How does a small protein grip a greasy patch ringed by charges? This site on a class IV aminotransferase from Paenibacillus larvae presented a helix bearing leucine, methionine, isoleucine and tyrosine, with arginine and glutamate toward one end and lysines at the other. A binder had to cover the nonpolar middle while accommodating those edges.

The target sequence: MNRRGKSLQLLKLPRNTPEGLARYKSLHYMNTILGKKEMSQYPWARNAEGLMLTEEGYIAEGLVNNIFFILDGTCHTPSADTGILTGITRRFVMNLAEQAGMNVCEGLYTWHDLLEAEEILITNSIQGIVPIIRLYLPTGECHMVSAGDAGIMTKQLQKMYHQQTGSE

The starting design, a 71-residue helical minibinder: HVSEEEIAALLEELIDIAEQLLENPGNPDDRKRLRKQFRDTLDRLRKAGRDNGDIDPDILRLAELFFEAFQ

The two are predicted to dock like this:
């Protein structure tokens, strides 16, 4: 199990799966493949996860994960209004954050909000909770998160996740 | 008429071809073959849209974007 954290690469490609076509999961996956194609253009981002914005410029989701960030004791995650796929793992992590004593907010957030975050993490049902320690722009410009290490609250959430799912 | 199952099958074929192209096989003949398959599959979807009018135009637009990304 890798706990050191990963990088997050901002993609130029926005999410473009129309809400009315959500019944075709192939269309959602086609959008994911387009994101993977763009990722291949960034040699510095070999082990990074891709992040898509909405067409309006709000944070949506990673290619295969949801995103959360922590600032001033509040755990933030993009709302369903951004058109993200909401899942059981996202809901579970929101509940863990509440159990840990954090406020939990869903909202419309920008790249600037991530730059101001104390901690960033991503999640899906396969990876559990993964810290984000580095942010990349399409230019390759880099911003460190949490001094380049997993943050205290993220580590606590990882521990709670493993204890409650039986994973180690 | 083209069924939703047939549309889904064509989309899955486009996805499979794109995944193979994304992995970038080293053989130029394989890449040329895959690109031809991509166009042929897209042409079947285009024809279904023209002849039957049963395909949501947003599906075709995304398939066209998908094709262009792998040229």
């Amino acid at each position: 199990m890798n706990r050191r954290g990963k990088s997050l690469q901002l993609l130029k490609l926005p999410r473009n799966t129309p809400e009315g076509l959500a019944r075709y999961k192939s269309l959602h996956y086609m959008n994911t493949i387009l994101g993977k194609k763009e990722m291949s253009q960034y040699p510095w981002a070999r082990n990074a996860e891709g992040l898509m914005l909405t067409e309006e410029g709000y944070i949506a989701e990673g290619l295969v994960n949801n995103i959360f960030f922590i600032l001033d004791g509040t755990c933030h995650t993009p709302s369903a209004d951004t058109g993200i796929l909401t899942g059981i793992t996202r809901r579970f992590v929101m509940n863990l954050a509440e159990q840990a004593g954090m406020n939990v907010c869903e909202g419309l957030y920008t790249w600037h909000d991530l730059l101001e975050a104390e901690e960033i993490l991503i999640t899906n049902s396969i990876q559990g909770i993964v810290p984000i320690i580095r942010l990349y722009l399409p230019t390759g410009e880099c911003h460190m998160v949490s001094a380049g290490d997993a943050g205290i609250m993220t580590k606590q959430l990882q521990k709670m996740y493993h204890q409650q799912t039986g994973s180690e | 008429h083209v069924s939703e199952e047939e549309i889904a099958a064509l989309l899955e074929e486009l996805i499979d071809i794109a995944e193979q192209l994304l992995e970038n096989p080293g053989n130029p003949d394989d890449r040329k073959r895959l690109r031809k398959q991509f166009r042929d599959t897209l042409d079947r979807l285009r024809k279904a849209g023209r002849d039957n009018g049963d395909i949501d135009p947003d599906i075709l637009r995304l398939a066209e974007l998908f094709f262009e990304a792998f040229q």

A script chose the edits, making each mutant from the incumbent, the best design so far. All structures and binding outcomes here came from computation, not experiment.

## Mutant 1: L65E and F70Q

In the binder's third helix, L65 grazed target N16 and L34, while F70 rested on target I33 and K37. Making both polar gave a much poorer predicted binder, with no reliable pose. Lost nonpolar contact was a plausible cause, though the pair could not apportion blame.

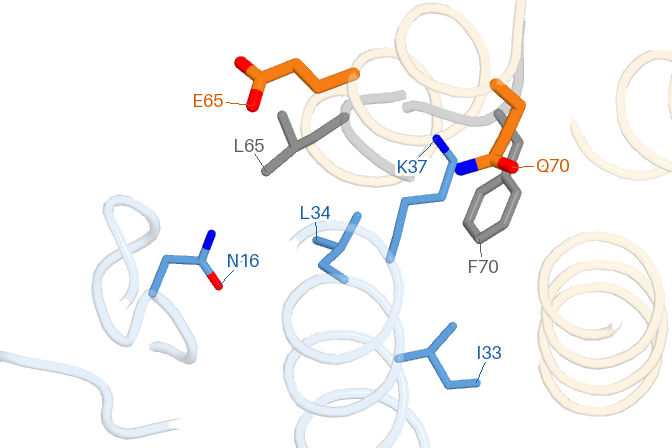
L65E and F70Q overlaid on the earlier pose near target N16, I33, L34 and K37, with old side chains gray, new ones orange and target residues blue. The close-ups each come from a single predicted structure, whose polar contacts are dashed; a bond that most other predictions lack is treated as absent in the text.

## Mutant 2: D56L and L65S

Binder loop residue D56 lay against target L21, and L65 brushed target N16 and L34. Together, D56L and L65S were predicted to weaken binding. The mutant could not be placed confidently, so contacts offered no explanation.

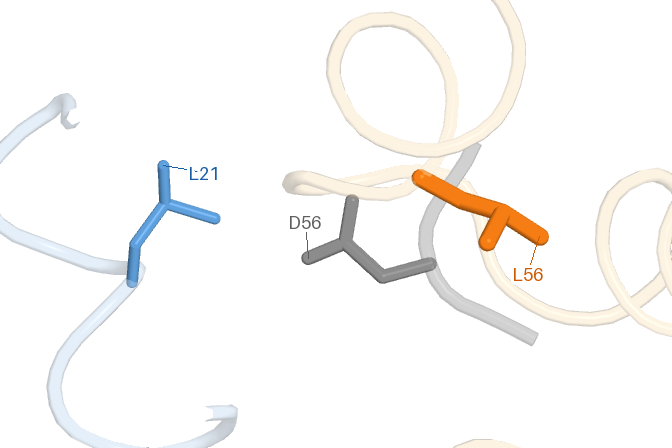
D56L beside target L21.

## Mutant 3: E4Y

E4, in the binder's first helix, formed a salt bridge with target R23 and touched target Y24. Tyrosine left predicted binding about the same and was not kept. It contacted both residues and hydrogen-bonded to the R23 backbone, perhaps offsetting the lost charge pair.

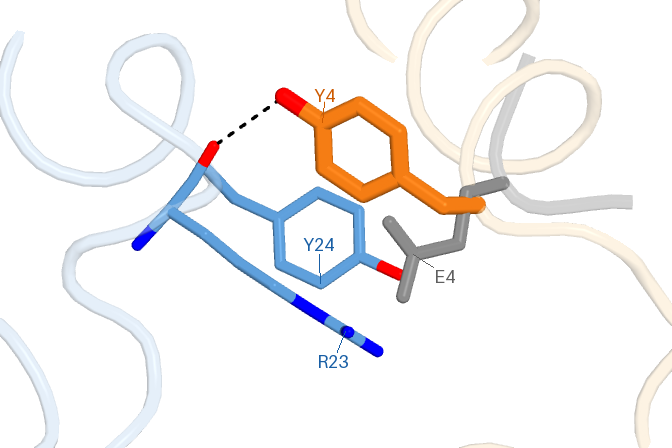
E4Y with target R23 and Y24.

## Mutant 4: E12L

Further along that helix, binder E12 hydrogen-bonded to target S26. Leucine here was predicted to weaken binding greatly. No dependable pose emerged, but a leucine side chain cannot make that bond, and the position may favor polarity.

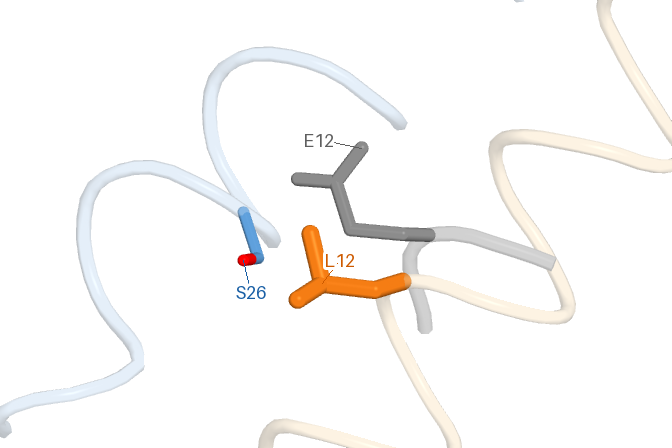
E12L beside target S26.

## Mutant 5: F70Q

This edit changed only the binder ring covering target I33 and K37. The result was a poorer predicted binder whose placement was uncertain. Glutamine probably could not match phenylalanine's broad nonpolar face against isoleucine and the hydrocarbon stem of lysine.

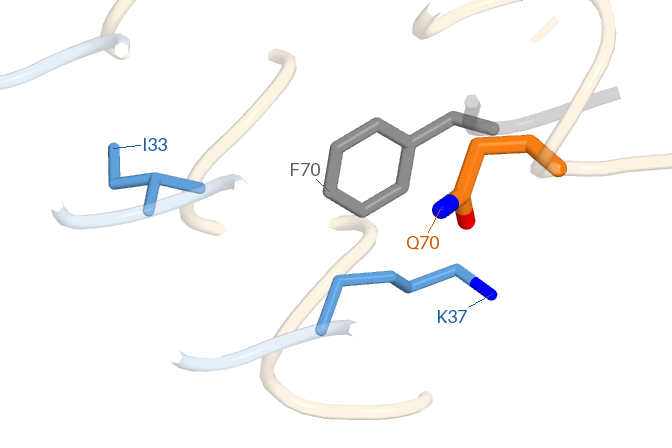
F70Q overlaid on the earlier pose, near target I33 and K37.

## Mutant 6: E12I and L65Q

These edits replaced the binder's hydrogen-bond partner for target S26 and the leucine skimming target N16 and L34. They were predicted to weaken binding, and the starting design remained the incumbent. Without a trustworthy pose, neither edit could be singled out.

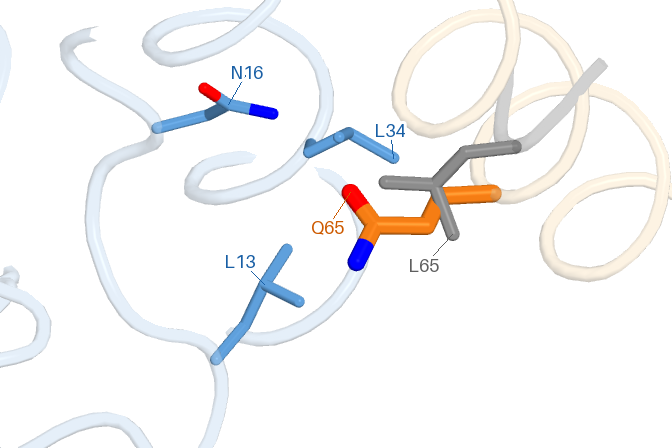
L65Q among target L13, N16 and L34.

## Mutant 7: I59V and F66V

On the binder's third helix, I59 touched target L21, Y24 and L27, and F66 touched target M30, I33 and L34. Shrinking both to valine produced a better predicted binder, which became the incumbent.

V59 retained target Y24 and L27, and V66 retained M30 and L34. Binder A18 and L22 now reached target I33, and binder R61 hydrogen-bonded to target N16. Meanwhile, binder L11 lost target L27, and binder E19 lost target Y29. Smaller side chains may have let the helices settle differently, although neither edit was tested alone.

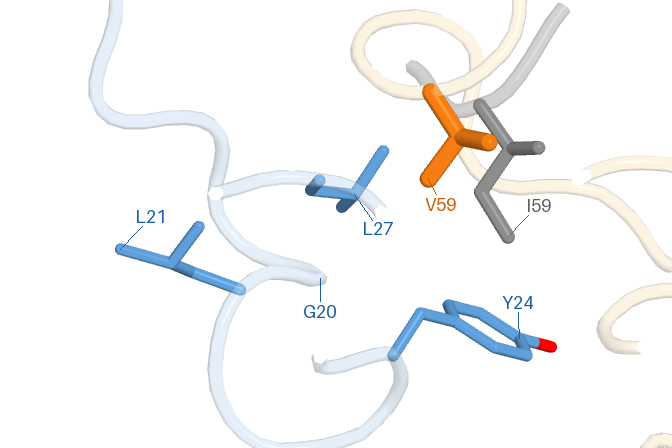
I59V with target G20, L21, Y24 and L27.

## Mutant 8: E12L and A69G

Binder E12 now only brushed target S26, while A69, in the third helix, grazed target L34 and K37. The mutant was a far poorer predicted binder and lacked a convincing pose. E12L had already hurt alone, and glycine may also have loosened the helix.

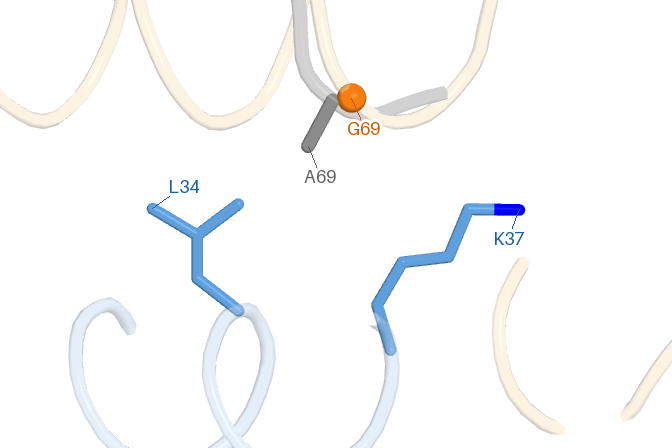
A69G near target L34 and K37.

## Mutant 9: A69L

Here leucine replaced the binder alanine that just reached target L34 and K37. This was predicted to weaken binding sharply. Leucine contacted both residues, but binder I15 lost target S26. The extra bulk may have shifted the binder, though the contacts hardly explained so large a drop.

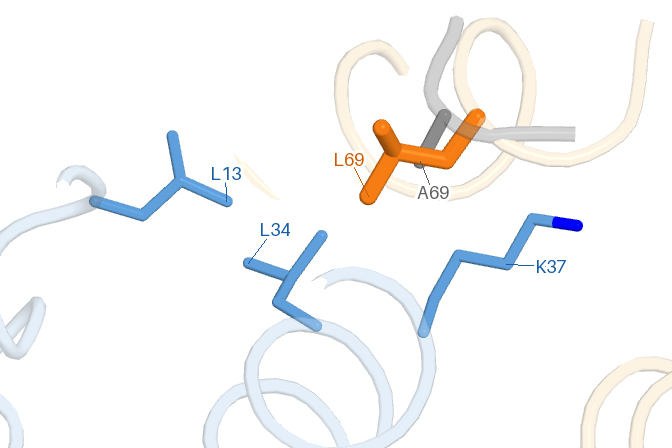
A69L among target L13, L34 and K37.

## Mutant 10: E19F

The binder's E19, in its first helix, leaned on target I33. Phenylalanine was predicted to strengthen binding and was carried forward. The ring met both target Y29 and I33, and binder L11 regained target L27. An aromatic group probably suited these largely nonpolar neighbors better than a carboxylate, which is costly to take out of water.

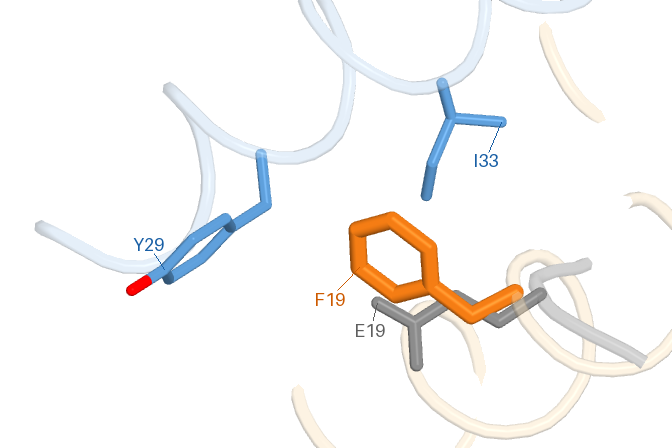
E19F with target Y29 and I33.

## Mutant 11: F19L and F70D

Both binder rings touched target I33, with F19 also meeting target Y29 and F70 meeting target K37. Replacing them made a much poorer predicted binder, with no reliable placement. Lost aromatic coverage was the likely cause, and putting an acid near the lysine did not rescue the pair.

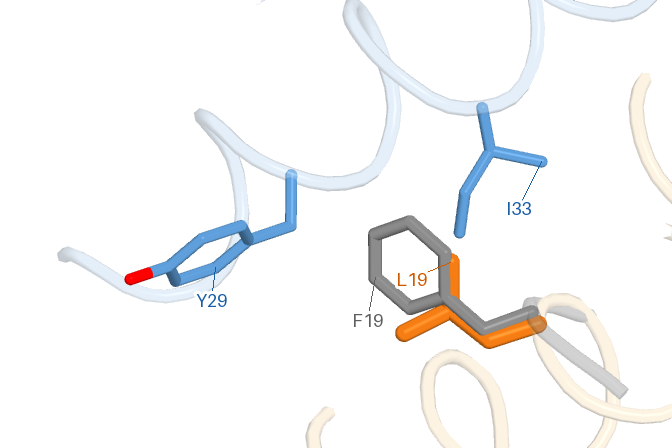
F19L with target Y29 and I33.

## Mutant 12: E12Y and L62N

Binder E12 lightly touched target S26, and L62, in the third helix, sat against target N16, P18 and M30. The two edits were predicted to weaken binding severely.

Y12 met target Y29, while N62 hydrogen-bonded to target N16 and N31 and touched L27 and M30. However, binder E4, I7 and A8 lost interactions with target Y24, which may have outweighed the new bonds.

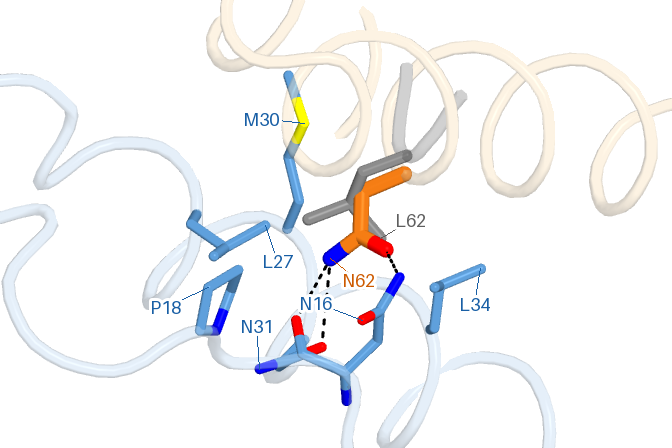
L62N among target N16, P18, L27, M30, N31 and L34.

## Mutant 13: I15P and L62R

I15, in the binder's first helix, contacted target S26, Y29, M30 and I33, while L62 met target N16, P18 and M30. With proline and arginine installed, the design was a far poorer predicted binder.

P15 kept only target Y29. R62 made broad contact, including hydrogen bonds to target N16, N31 and the P14 backbone, but binder E4 lost its bonds to target R23 and Y24, and binder I7 left Y24. Proline probably distorted its helix, and burying arginine may have added a cost.

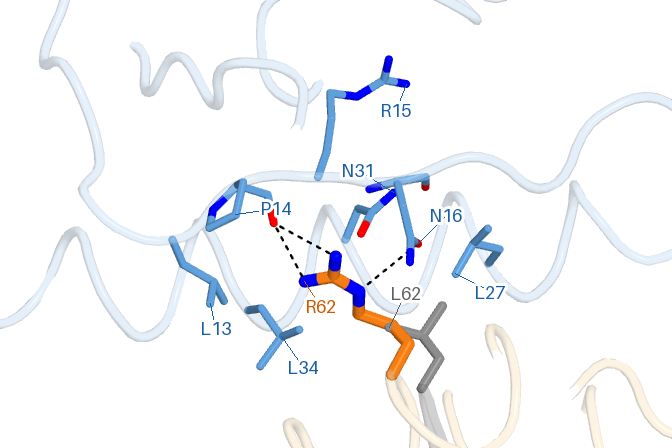
L62R near target P14, R15, N16, L27, N31 and L34.

## Mutant 14: E12M and D58K

Two binder acids changed: E12, which grazed target S26, and D58, which touched target P18 from the third helix. Swapping them was predicted to weaken binding. M12 skimmed target Y29 and K58 stayed on P18, but binder E4, I7 and L11 lost interactions with target Y24, suggesting a shifted first helix.

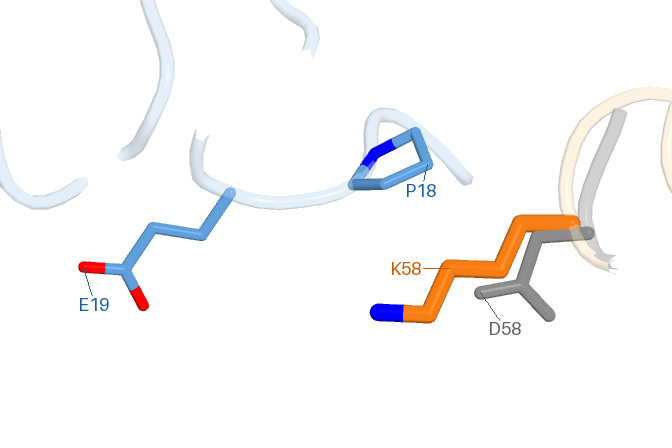
D58K beside target P18 and E19.

## Mutant 15: P25D and D56P

In the binder's loops, P25 had no consistent target contact, and D56 sat near the like-charged target E19. This mutant was a better predicted binder and took over as incumbent.

D25 formed a salt bridge with target K37, and P56 rested on target E19 and G20. Binder D54 gained a salt bridge and a backbone hydrogen bond with target R23, although binder A8 lost target Y24. Better charge matching at both edges was a likely reason, with each edit's share unknown.

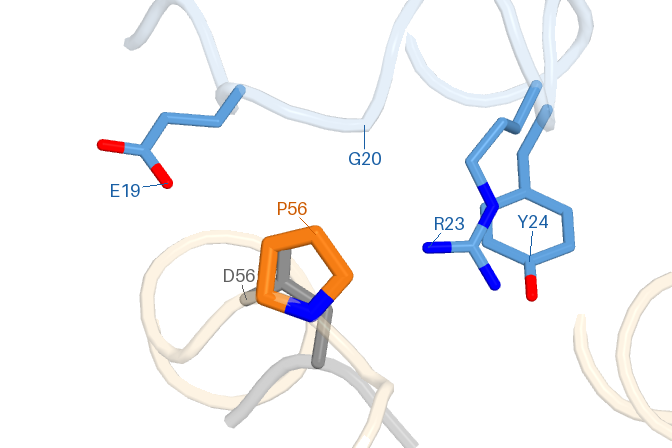
D56P with target E19, G20, R23 and Y24.

## Mutant 16: A18G and L65M

Binder A18 lay against target I33, and binder L65 against target L34. The pair of edits was predicted to strengthen binding, and both were kept.

G18 scarcely reached I33, while M65 spanned target N16 and L34. Binder F19 gained target T32, and binder P56 lost target G20. Flexible methionine may have fitted better, or glycine may have made room for the neighboring ring.

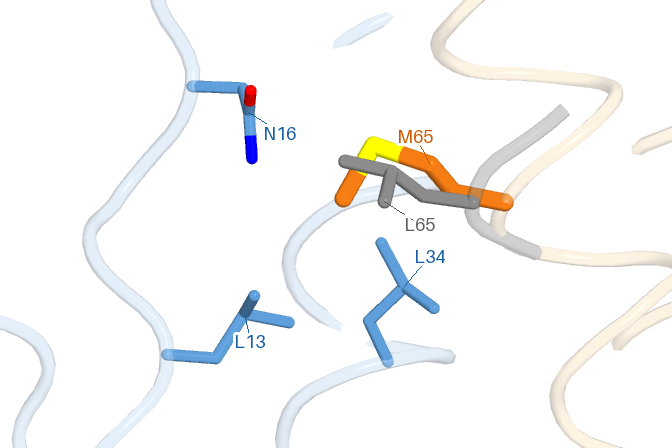
L65M among target L13, N16 and L34.

## The resulting design

The best design carried A18G, E19F, P25D, D56P, I59V, L65M and F66V. It was a far better predicted binder than the start, with a confidently modelled interface.

Its sequence: HVSEEEIAALLEELIDIGFQLLENDGNPDDRKRLRKQFRDTLDRLRKAGRDNGDIPPDVLRLAEMVFEAFQ

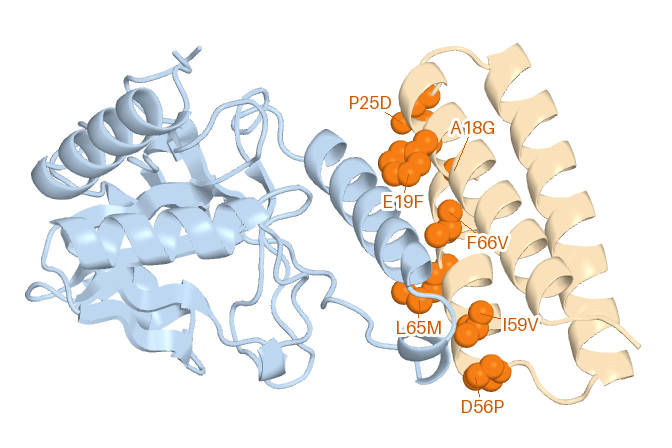
The final complex, with the target pale blue, the binder pale orange and side chains that differ from the start as orange spheres.

## What this target wanted

The predictions favored a nonpolar binder face over target Y29, M30, I33 and L34, built around I15, F19, L22, L62 and F70. Single edits supported phenylalanine at binder positions 19 and 70. Paired edits favored compact valines at 59 and 66, and methionine at 65 alongside glycine at 18.

At the edges, the predictions favored complementary charge: binder E4 and D54 by target R23, binder D25 by target K37, and uncharged binder P56 by target E19. Tyrosine served about equally well at binder position 4.

They disfavored leucine at binder position 69, polar residues at 70 and hydrophobic replacements for E12. Polar residues at 62 or 65 and proline at 15 also looked unfavorable, though only in paired edits. New hydrogen bonds did not rescue mutants that loosened the first helix's hold on target Y24.